# An antibody Fv against a bacterial DnaD domain protein

An isoleucine near the start of a helix sits at the centre of this site on a bacterial DnaD domain protein, surrounded by the heavy-chain loops of the starting antibody Fv.

Target sequence: MSHIFKYISNNLEMIQSPIKVQQLEYILNDFKDNKLDIVTVATDYCKENNKGINYLIKVLENWNKEGVDTKDK

Starting Fv: VH: EVQLVESGPSLVKPSQTLSLTCSVTGDSITNNAWNWIRKFPGNKLEFMGYIFKDGSTFYKPSLKSRISITRDTSKNQYFLQLNSVTAEDTATYYCARIDVTSLKLLNSFDYWGQGTSVTVSS VL: DIQMTQTTSSLSASLGDGITISCRASQDIYNLLNWYQQKPDGTVKLLIYYASNLHSGVPSRFSGSGSGTDYSLTISNLEQEDIATYFCQQGFDDPATFGGGTKLEIK

The two are predicted to dock like this:
Amino acid sequence: MSHIFKYISNNLEMIQSPIKVQQLEYILNDFKDNKLDIVTVATDYCKENNKGINYLIKVLENWNKEGVDTKDK
Amino acid sequence: EVQLVESGPSLVKPSQTLSLTCSVTGDSITNNAWNWIRKFPGNKLEFMGYIFKDGSTFYKPSLKSRISITRDTSKNQYFLQLNSVTAEDTATYYCARIDVTSLKLLNSFDYWGQGTSVTVSS
Amino acid sequence: DIQMTQTTSSLSASLGDGITISCRASQDIYNLLNWYQQKPDGTVKLLIYYASNLHSGVPSRFSGSGSGTDYSLTISNLEQEDIATYFCQQGFDDPATFGGGTKLEIK
């Protein structure tokens, strides 16, 4: 979990809201063995499109609902 | 069953510090997130900030230089301090809870106090 | 900051009627839209969260709908206790922001 948040802060933005941290933890707990791969792809996507943490949360939430893994994406 | 009650002075002079208390029953302030929201004359609501279950805080950026939110876990109370007030800080001040145990609820204010009216005037 | 607009500042309706209150966001908020009721005595209650979910203890005559930038609160079969001001609030981007409120009066 800490490596994931470090990647987000280094590549996107520092998360200043504890509630946003809690929201991300809930979403990420549904991704079992592929958390870092999914977060890396989603964070890079947000960075490339000039989107922030709120959009990252939405992307991860949608991917979780769709059962997305990092293969083929 | 969760209740929040605001208390503090109803009149504060300009340049002074506004200090308010929220007394909480039905939940521990070491759970969830505990907020201050104010309503200006004309019905405009403004989120001000919160103290999180672990004691960390988040403040609206425009208020960050003047605001402090603290707590006393032994009394189950949390506090607002707003420094250097002006007439523009005249408002009704509310405390409110965010339930952070549910993904769908952690962006809403599920319980509010009844509010306390504060006038900033000479 | 995301601007939340409730263009109707007051409404008047009869007991038993249905009414709809509108709320518009300045950008997509992805259904992170909540509705609150503030009664004349000052008490505030959460009615609807995440656009359409009823909060615990809220009568089923309240419902929420919408998506994108446009959201609505519907109150059917109006009762005297529904005299209040209704606020929308977005929870998508910090800081949380509120609509200007819609005051409901029963004639």

H: and L: mark heavy- and light-chain residues, numbered sequentially along each chain, and residues without a prefix belong to the target. Every structure and every shift in binding described here is a computational prediction, with nothing measured.

The isoleucine is Ile19, enclosed by H:Ala33, H:Tyr50, H:Phe52, H:Ile98, H:Val100 and H:Leu106. CDR-H3 continues along that helix to Tyr26 and Ile27, while the light chain meets Lys20 and a second helix bearing Asn54, Tyr55 and Lys58. Each round modifies the template, meaning the best design so far, and is compared with it.

## Heavy-chain loops around Ile19

Round 1 combines H:p.Tyr50Thr with H:p.Phe58Leu, and the modelled interface deteriorates sharply. In the template, H:Tyr50 lies against Pro18 and Ile19 and hydrogen-bonds to Ser17 and the Ile19 backbone, while H:Phe58 covers Ser17. The variant has no reliable binding pose. Losing both rings probably leaves this part of CDR-H2 short of the target, though their shares cannot be separated.

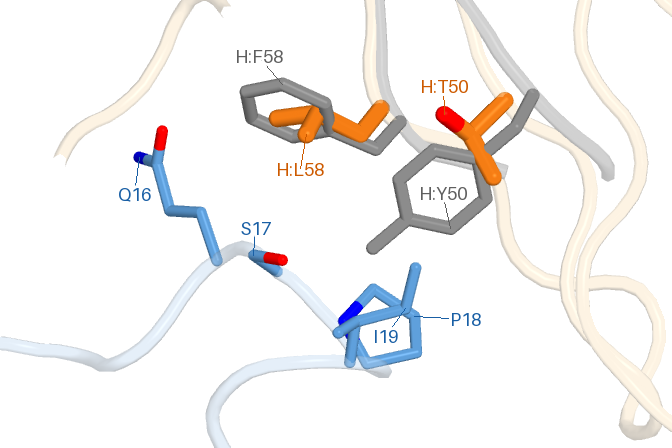
H:p.Tyr50Thr and H:p.Phe58Leu laid onto the template's pose beside Gln16 to Ile19, with old side chains gray, new ones orange and target residues blue. These views use one predicted model apiece and draw its polar contacts as dashes; only those that persist from model to model count as bonds in the text.

Round 2, H:p.Tyr50Glu with H:p.Phe52Ile, is predicted to be strongly deleterious. Both original rings rest on Pro18 and Ile19, and the variant cannot be placed with confidence. Glutamate brings a charge to a nonpolar patch and isoleucine offers less surface than phenylalanine, so either could contribute.

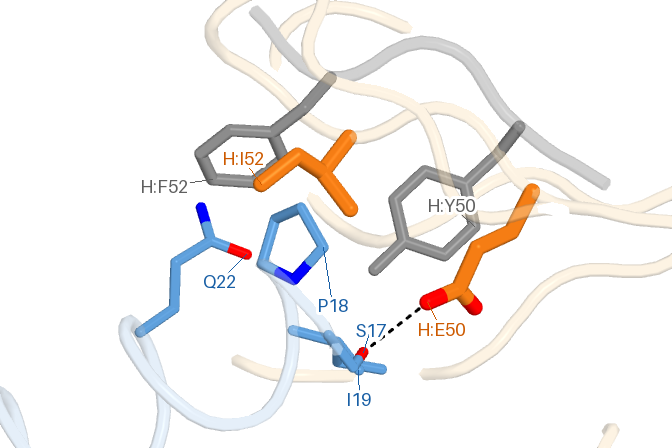
H:p.Tyr50Glu and H:p.Phe52Ile beside Ser17, Pro18, Ile19 and Gln22.

In round 3, H:p.Leu106Ile and L:p.Tyr50Trp are together predicted to be neutral, so the template stays. H:Ile106 keeps leucine's contacts with Ile19 and Gln23 but exchanges Tyr26 for Gln22, and H:Val100 slips off Ile19. L:Trp50, like the tyrosine before it, only grazes Lys58 and Glu61, so the larger ring appears to add little.

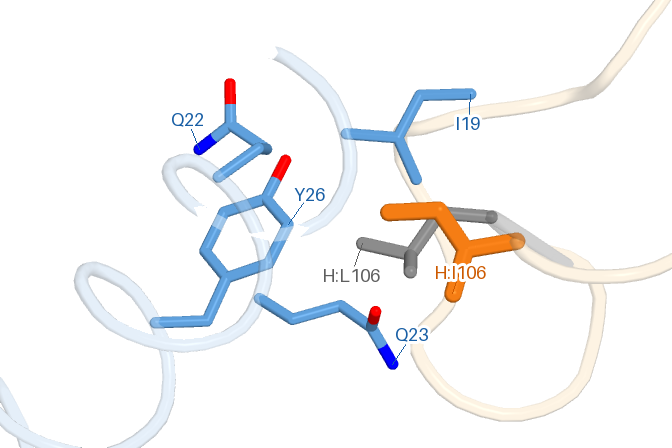
H:p.Leu106Ile among Ile19, Gln22, Gln23 and Tyr26.

Round 4 pairs H:p.Tyr50Ser with H:p.Asn107Tyr and is predicted to destabilize the complex severely. No dependable pose emerges. Serine keeps a hydroxyl but lacks tyrosine's reach and its flat surface for Pro18 and Ile19. H:Asn107 only skirts Lys20 and Gln23, although a bulky ring there could also interfere.

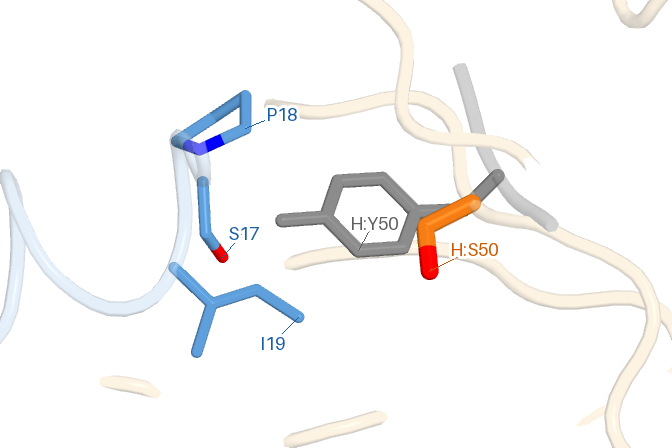
H:p.Tyr50Ser near Ser17, Pro18 and Ile19.

Round 5 brings H:p.Leu106Pro and L:p.Ser52Asn, and the modelled interface holds level, leaving the template as it is. Proline gives up leucine's packing against Ile19, Gln23 and Tyr26, retaining just a faint touch on Gln23. Neither residue at L:52 engages the target steadily. The contacts do not explain why the loss costs so little.

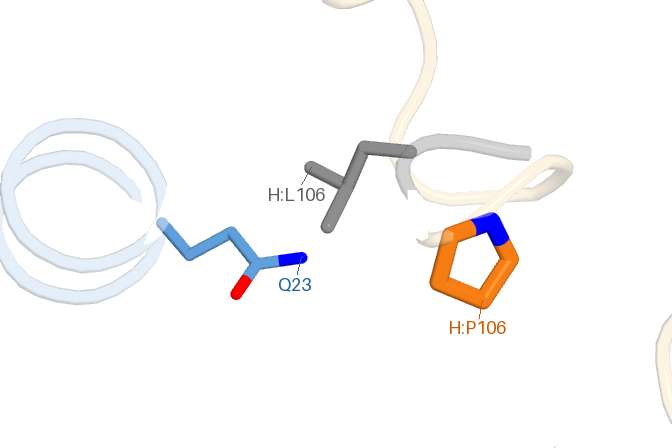
H:p.Leu106Pro near Gln23, with the old binder laid onto the new pose.

## The Lys58–Glu61 face and CDR-H2

Round 6 introduces L:p.Tyr50Arg, which is predicted to be beneficial and enters the template. The tyrosine in CDR-L2 merely brushes Lys58, Glu61 and Lys65, whereas arginine forms a salt bridge with Glu61. A long, positive side chain seems to suit this charged face better than either aromatic ring tried.

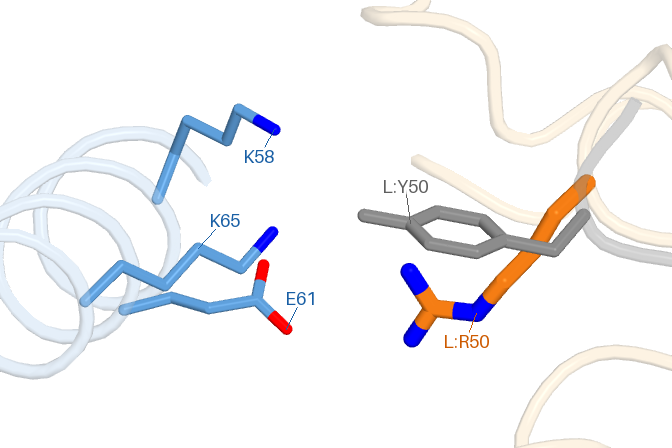
L:p.Tyr50Arg facing Lys58, Glu61 and Lys65.

With H:p.Phe52Met and L:p.Asp94Ala, round 7 underperforms in silico by a wide margin. H:Phe52 now spans Pro18, Ile19 and Gln22 in the template, and L:Asp94 sits at the fringe of Ser17, Lys20 and Asn54. The variant's pose is too uncertain to read. Flexible methionine may be a poor substitute for a rigid ring, but removing a negative charge near Lys20 could matter too.

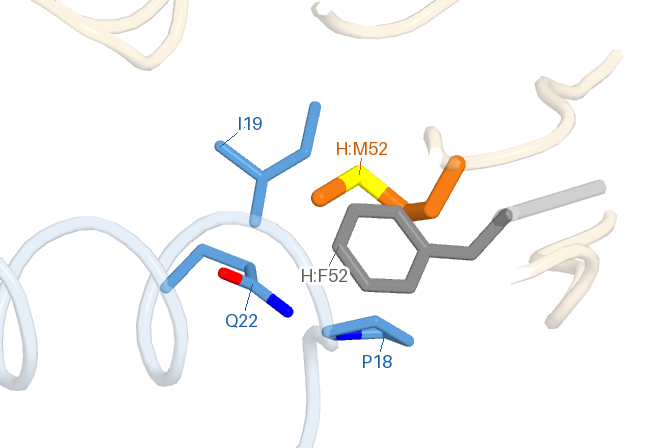
H:p.Phe52Met beside Pro18, Ile19 and Gln22.

Round 8, L:p.Leu32Asp, is predicted to stabilize the complex and is carried forward. Leucine at this CDR-L1 position has no lasting target contact. Aspartate makes a salt bridge with Lys58, and L:Phe92 now also rests against that lysine. The likely gain is a charge partner for Lys58, to go with the one already supplied for Glu61.

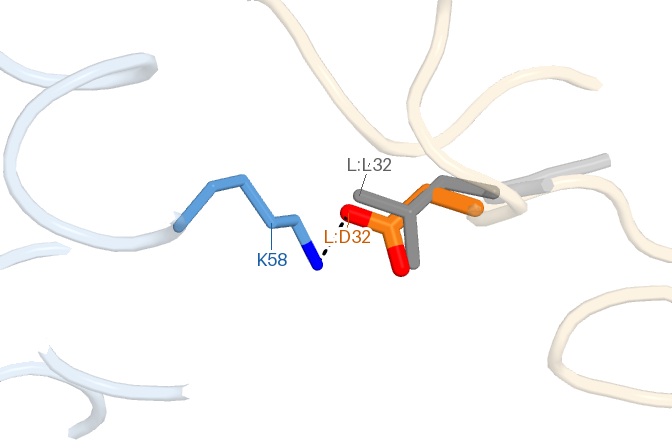
L:p.Leu32Asp next to Lys58.

Round 9 makes H:p.Tyr50Asp alone, and the predicted effect is negative. The hydrogen bonds to Ser17 and the Ile19 backbone disappear along with the Pro18 contact, and aspartate scarcely reaches Ile19. H:Ile98 loses its hold on Ile19 as well. This isolates the cost of replacing the tyrosine and suggests that it also supports the surrounding pocket.

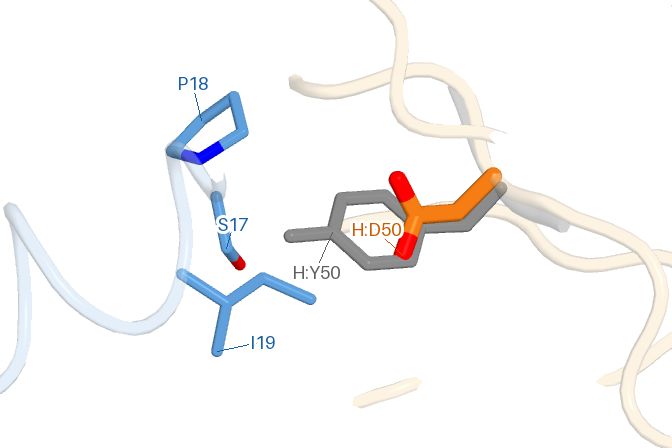
H:p.Tyr50Asp near Ser17, Pro18 and Ile19.

For H:p.Phe52Ile in round 10, the modelled interface deteriorates. Isoleucine still meets Pro18 and Ile19 but misses Gln22. New contacts from H:Ser56 to Pro18 and a hydrogen bond from L:Asp94 to Ser17 do not compensate. Hydrophobicity alone seems insufficient here, and the ring's breadth probably matters.

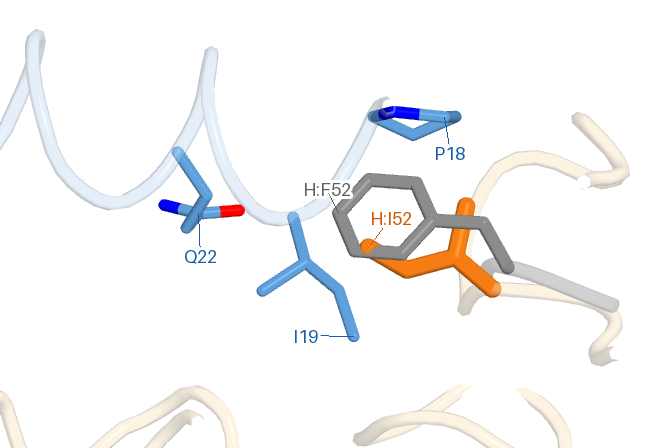
H:p.Phe52Ile beside Pro18, Ile19 and Gln22.

## Along the helix from Pro18 to Ile27

Round 11, H:p.Ser102Trp, is predicted to be neutral and is not kept. Serine and tryptophan alike make only glancing contact with Tyr26. The extra bulk in CDR-H3 apparently finds no surface to cover.

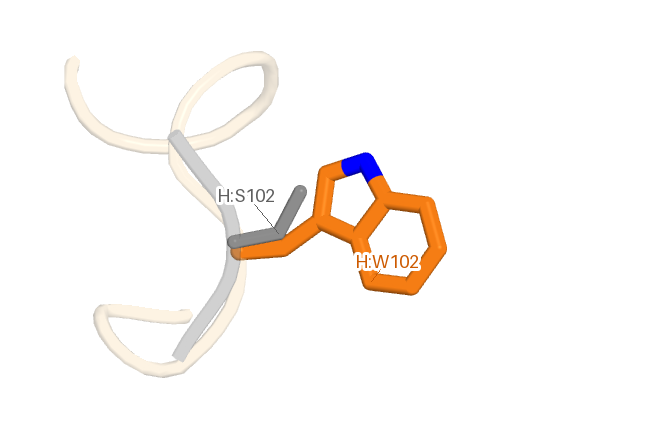
H:p.Ser102Trp, with no target residue close enough to be drawn.

Round 12 couples H:p.Ile98Val with H:p.Leu103Phe and performs on a par with the template in silico, so neither is adopted. Valine preserves the contact with Ile19. Phenylalanine extends leucine's footprint on Gln23 and Ile27 to Tyr26 and Glu61. Either the added surface is worth little, or the smaller valine offsets it.

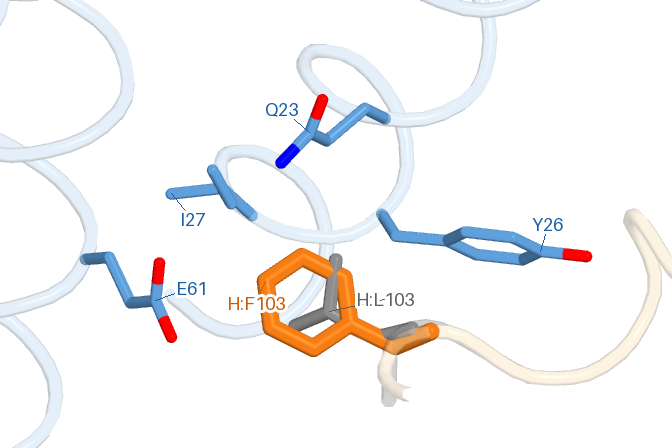
H:p.Leu103Phe among Gln23, Tyr26, Ile27 and Glu61.

In round 13, H:p.Leu103Pro has no appreciable predicted effect, and the template stands. Proline leans on Tyr26 in place of Gln23 and Ile27, while H:Phe52 loses Gln22. Taken with round 12, this suggests that H:103 accepts nonpolar side chains of quite different shapes.

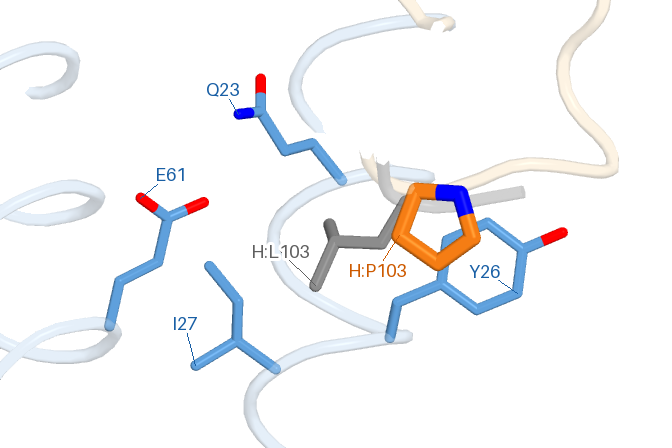
H:p.Leu103Pro near Gln23, Tyr26, Ile27 and Glu61.

Round 14 joins H:p.Lys53Asn to H:p.Leu106Ile, a pair predicted to be neutral and left behind. Asparagine drops the lysine's hydrogen bond to Gln22, and H:Ile106 again trades Tyr26 for Gln22. The bond may be worth little, as is common where water competes, or the new packing may make up for it.

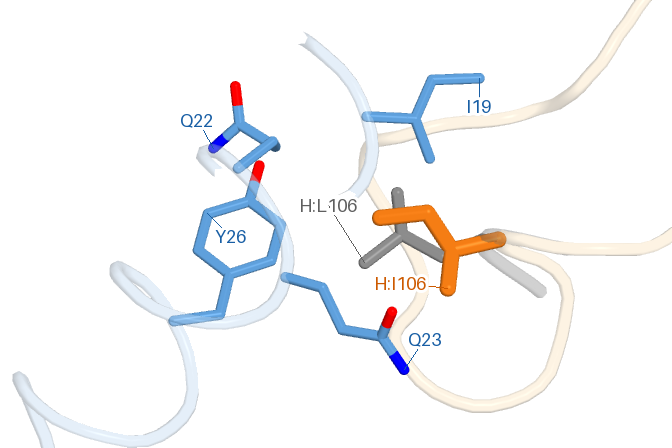
H:p.Leu106Ile with Ile19, Gln22, Gln23 and Tyr26.

Round 15 applies H:p.Tyr50Arg and H:p.Phe52Leu, and the predicted effect is strongly negative. With both rings over Pro18 and Ile19 replaced, no credible pose remains. Arginine has an acidic partner at L:50, but at H:50 it would face an uncharged, largely nonpolar patch. Leucine may add to the loss by covering less than phenylalanine.

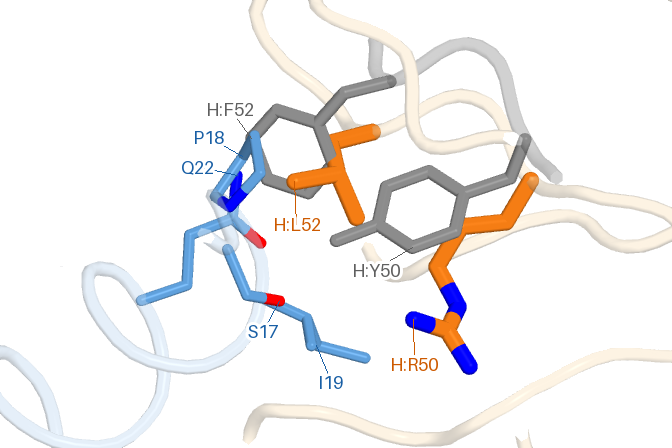
H:p.Tyr50Arg and H:p.Phe52Leu beside Ser17, Pro18, Ile19 and Gln22.

## The two helices under CDR-L3 and CDR-H3

Round 16, L:p.Ile29Val with L:p.Phe92Tyr, outperforms the template in silico and replaces it. Neither residue at L:29 has a steady target contact. L:Tyr92 keeps phenylalanine's packing on Asn54 and Lys58 and its backbone hydrogen bond to Lys20. It also regains a backbone bond to Asn54 seen in the starting design, and its side chain bonds to the Tyr55 backbone. The added hydroxyl is the likeliest source of the gain, though an indirect effect of valine cannot be excluded.

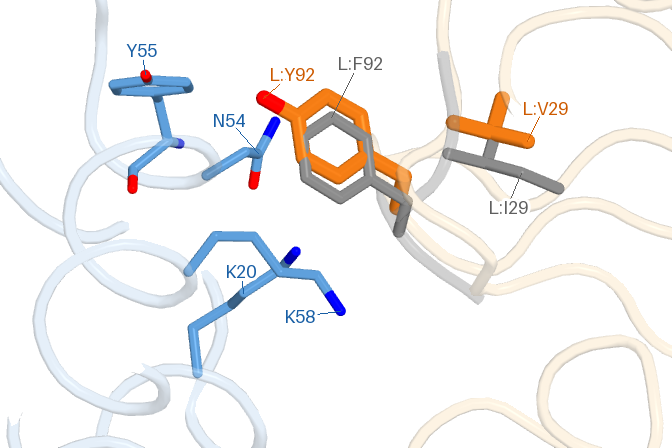
L:p.Phe92Tyr and L:p.Ile29Val, shown with Lys20, Asn54, Tyr55 and Lys58.

Round 17 makes the reversions L:p.Arg50Tyr and L:p.Tyr92Phe, which are predicted to destabilize the complex. The Glu61 salt bridge and the bond to the Tyr55 backbone both vanish. Relieving the like-charge approach of L:Arg50 to Lys58 does not offset this, nor does a new backbone bond from L:Gly91 to Lys20. The result agrees with rounds 6 and 16 without apportioning the loss.

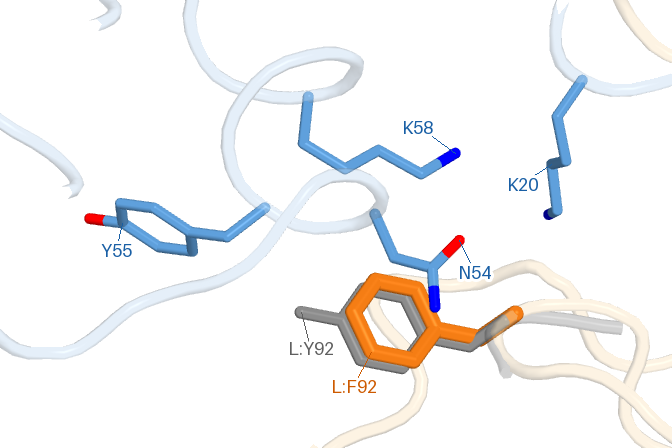
L:p.Tyr92Phe beside Lys20, Asn54, Tyr55 and Lys58.

Round 18 repeats H:p.Leu103Pro on the current template, where it is predicted to be neutral and is not retained. Leucine here contacts Gln23, Tyr26 and Ile27, and proline keeps only Tyr26. The Gln23 and Ile27 contacts again look dispensable at this position.

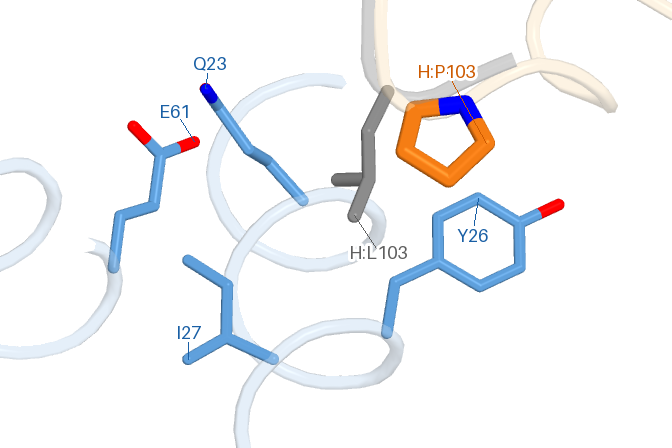
H:p.Leu103Pro alongside Gln23, Tyr26, Ile27 and Glu61.

## The resulting design

The best design is the round 16 template, carrying L:p.Ile29Val, L:p.Leu32Asp, L:p.Tyr50Arg and L:p.Phe92Tyr with an unchanged heavy chain. It far outperforms the starting Fv in silico, although confidence in its modelled interface is only moderate.

Final Fv: VH: EVQLVESGPSLVKPSQTLSLTCSVTGDSITNNAWNWIRKFPGNKLEFMGYIFKDGSTFYKPSLKSRISITRDTSKNQYFLQLNSVTAEDTATYYCARIDVTSLKLLNSFDYWGQGTSVTVSS VL: DIQMTQTTSSLSASLGDGITISCRASQDVYNDLNWYQQKPDGTVKLLIYRASNLHSGVPSRFSGSGSGTDYSLTISNLEQEDIATYFCQQGYDDPATFGGGTKLEIK

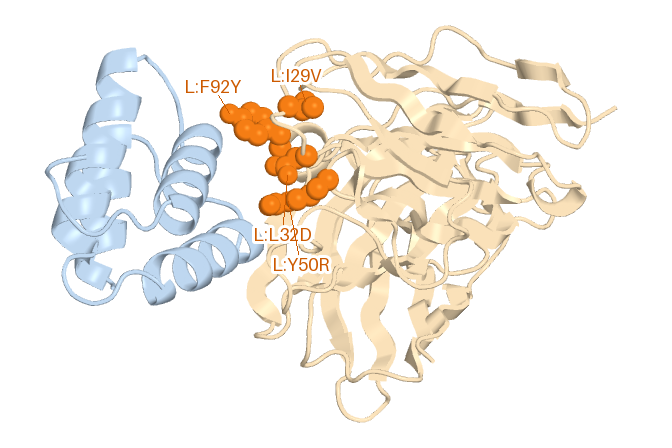
The whole final complex, with the target pale blue, the binder pale orange and side chains that differ from the start as orange spheres.

## What this target wants

The predictions favor an aromatic cover over Pro18 and Ile19. Tyrosine at H:50 combines packing with hydrogen bonds to Ser17 and the Ile19 backbone, and phenylalanine at H:52 extends the cover to Gln22. Every variant replacing either residue fares worse in the model, so small, charged or aliphatic substitutes are best avoided, although only aspartate at H:50 and isoleucine at H:52 are tested alone.

The predicted gains lie on the light chain, where the model favors matched charges: aspartate at L:32 for Lys58 and arginine at L:50 for Glu61. Tyrosine at L:92, able to bond to the Tyr55 backbone, is probably preferable to phenylalanine. L:Tyr30 against Tyr55 and Lys58, and L:Asp93 bonded to Asn54, persist in the final design but remain untested.

CDR-H3 appears more tolerant, accepting several nonpolar side chains at H:103 and H:106. Extra bulk at H:102 or H:103 brings no predicted advantage. Overall, the model favors keeping the rings around Ile19 and giving the Tyr55–Glu61 face specific polar partners.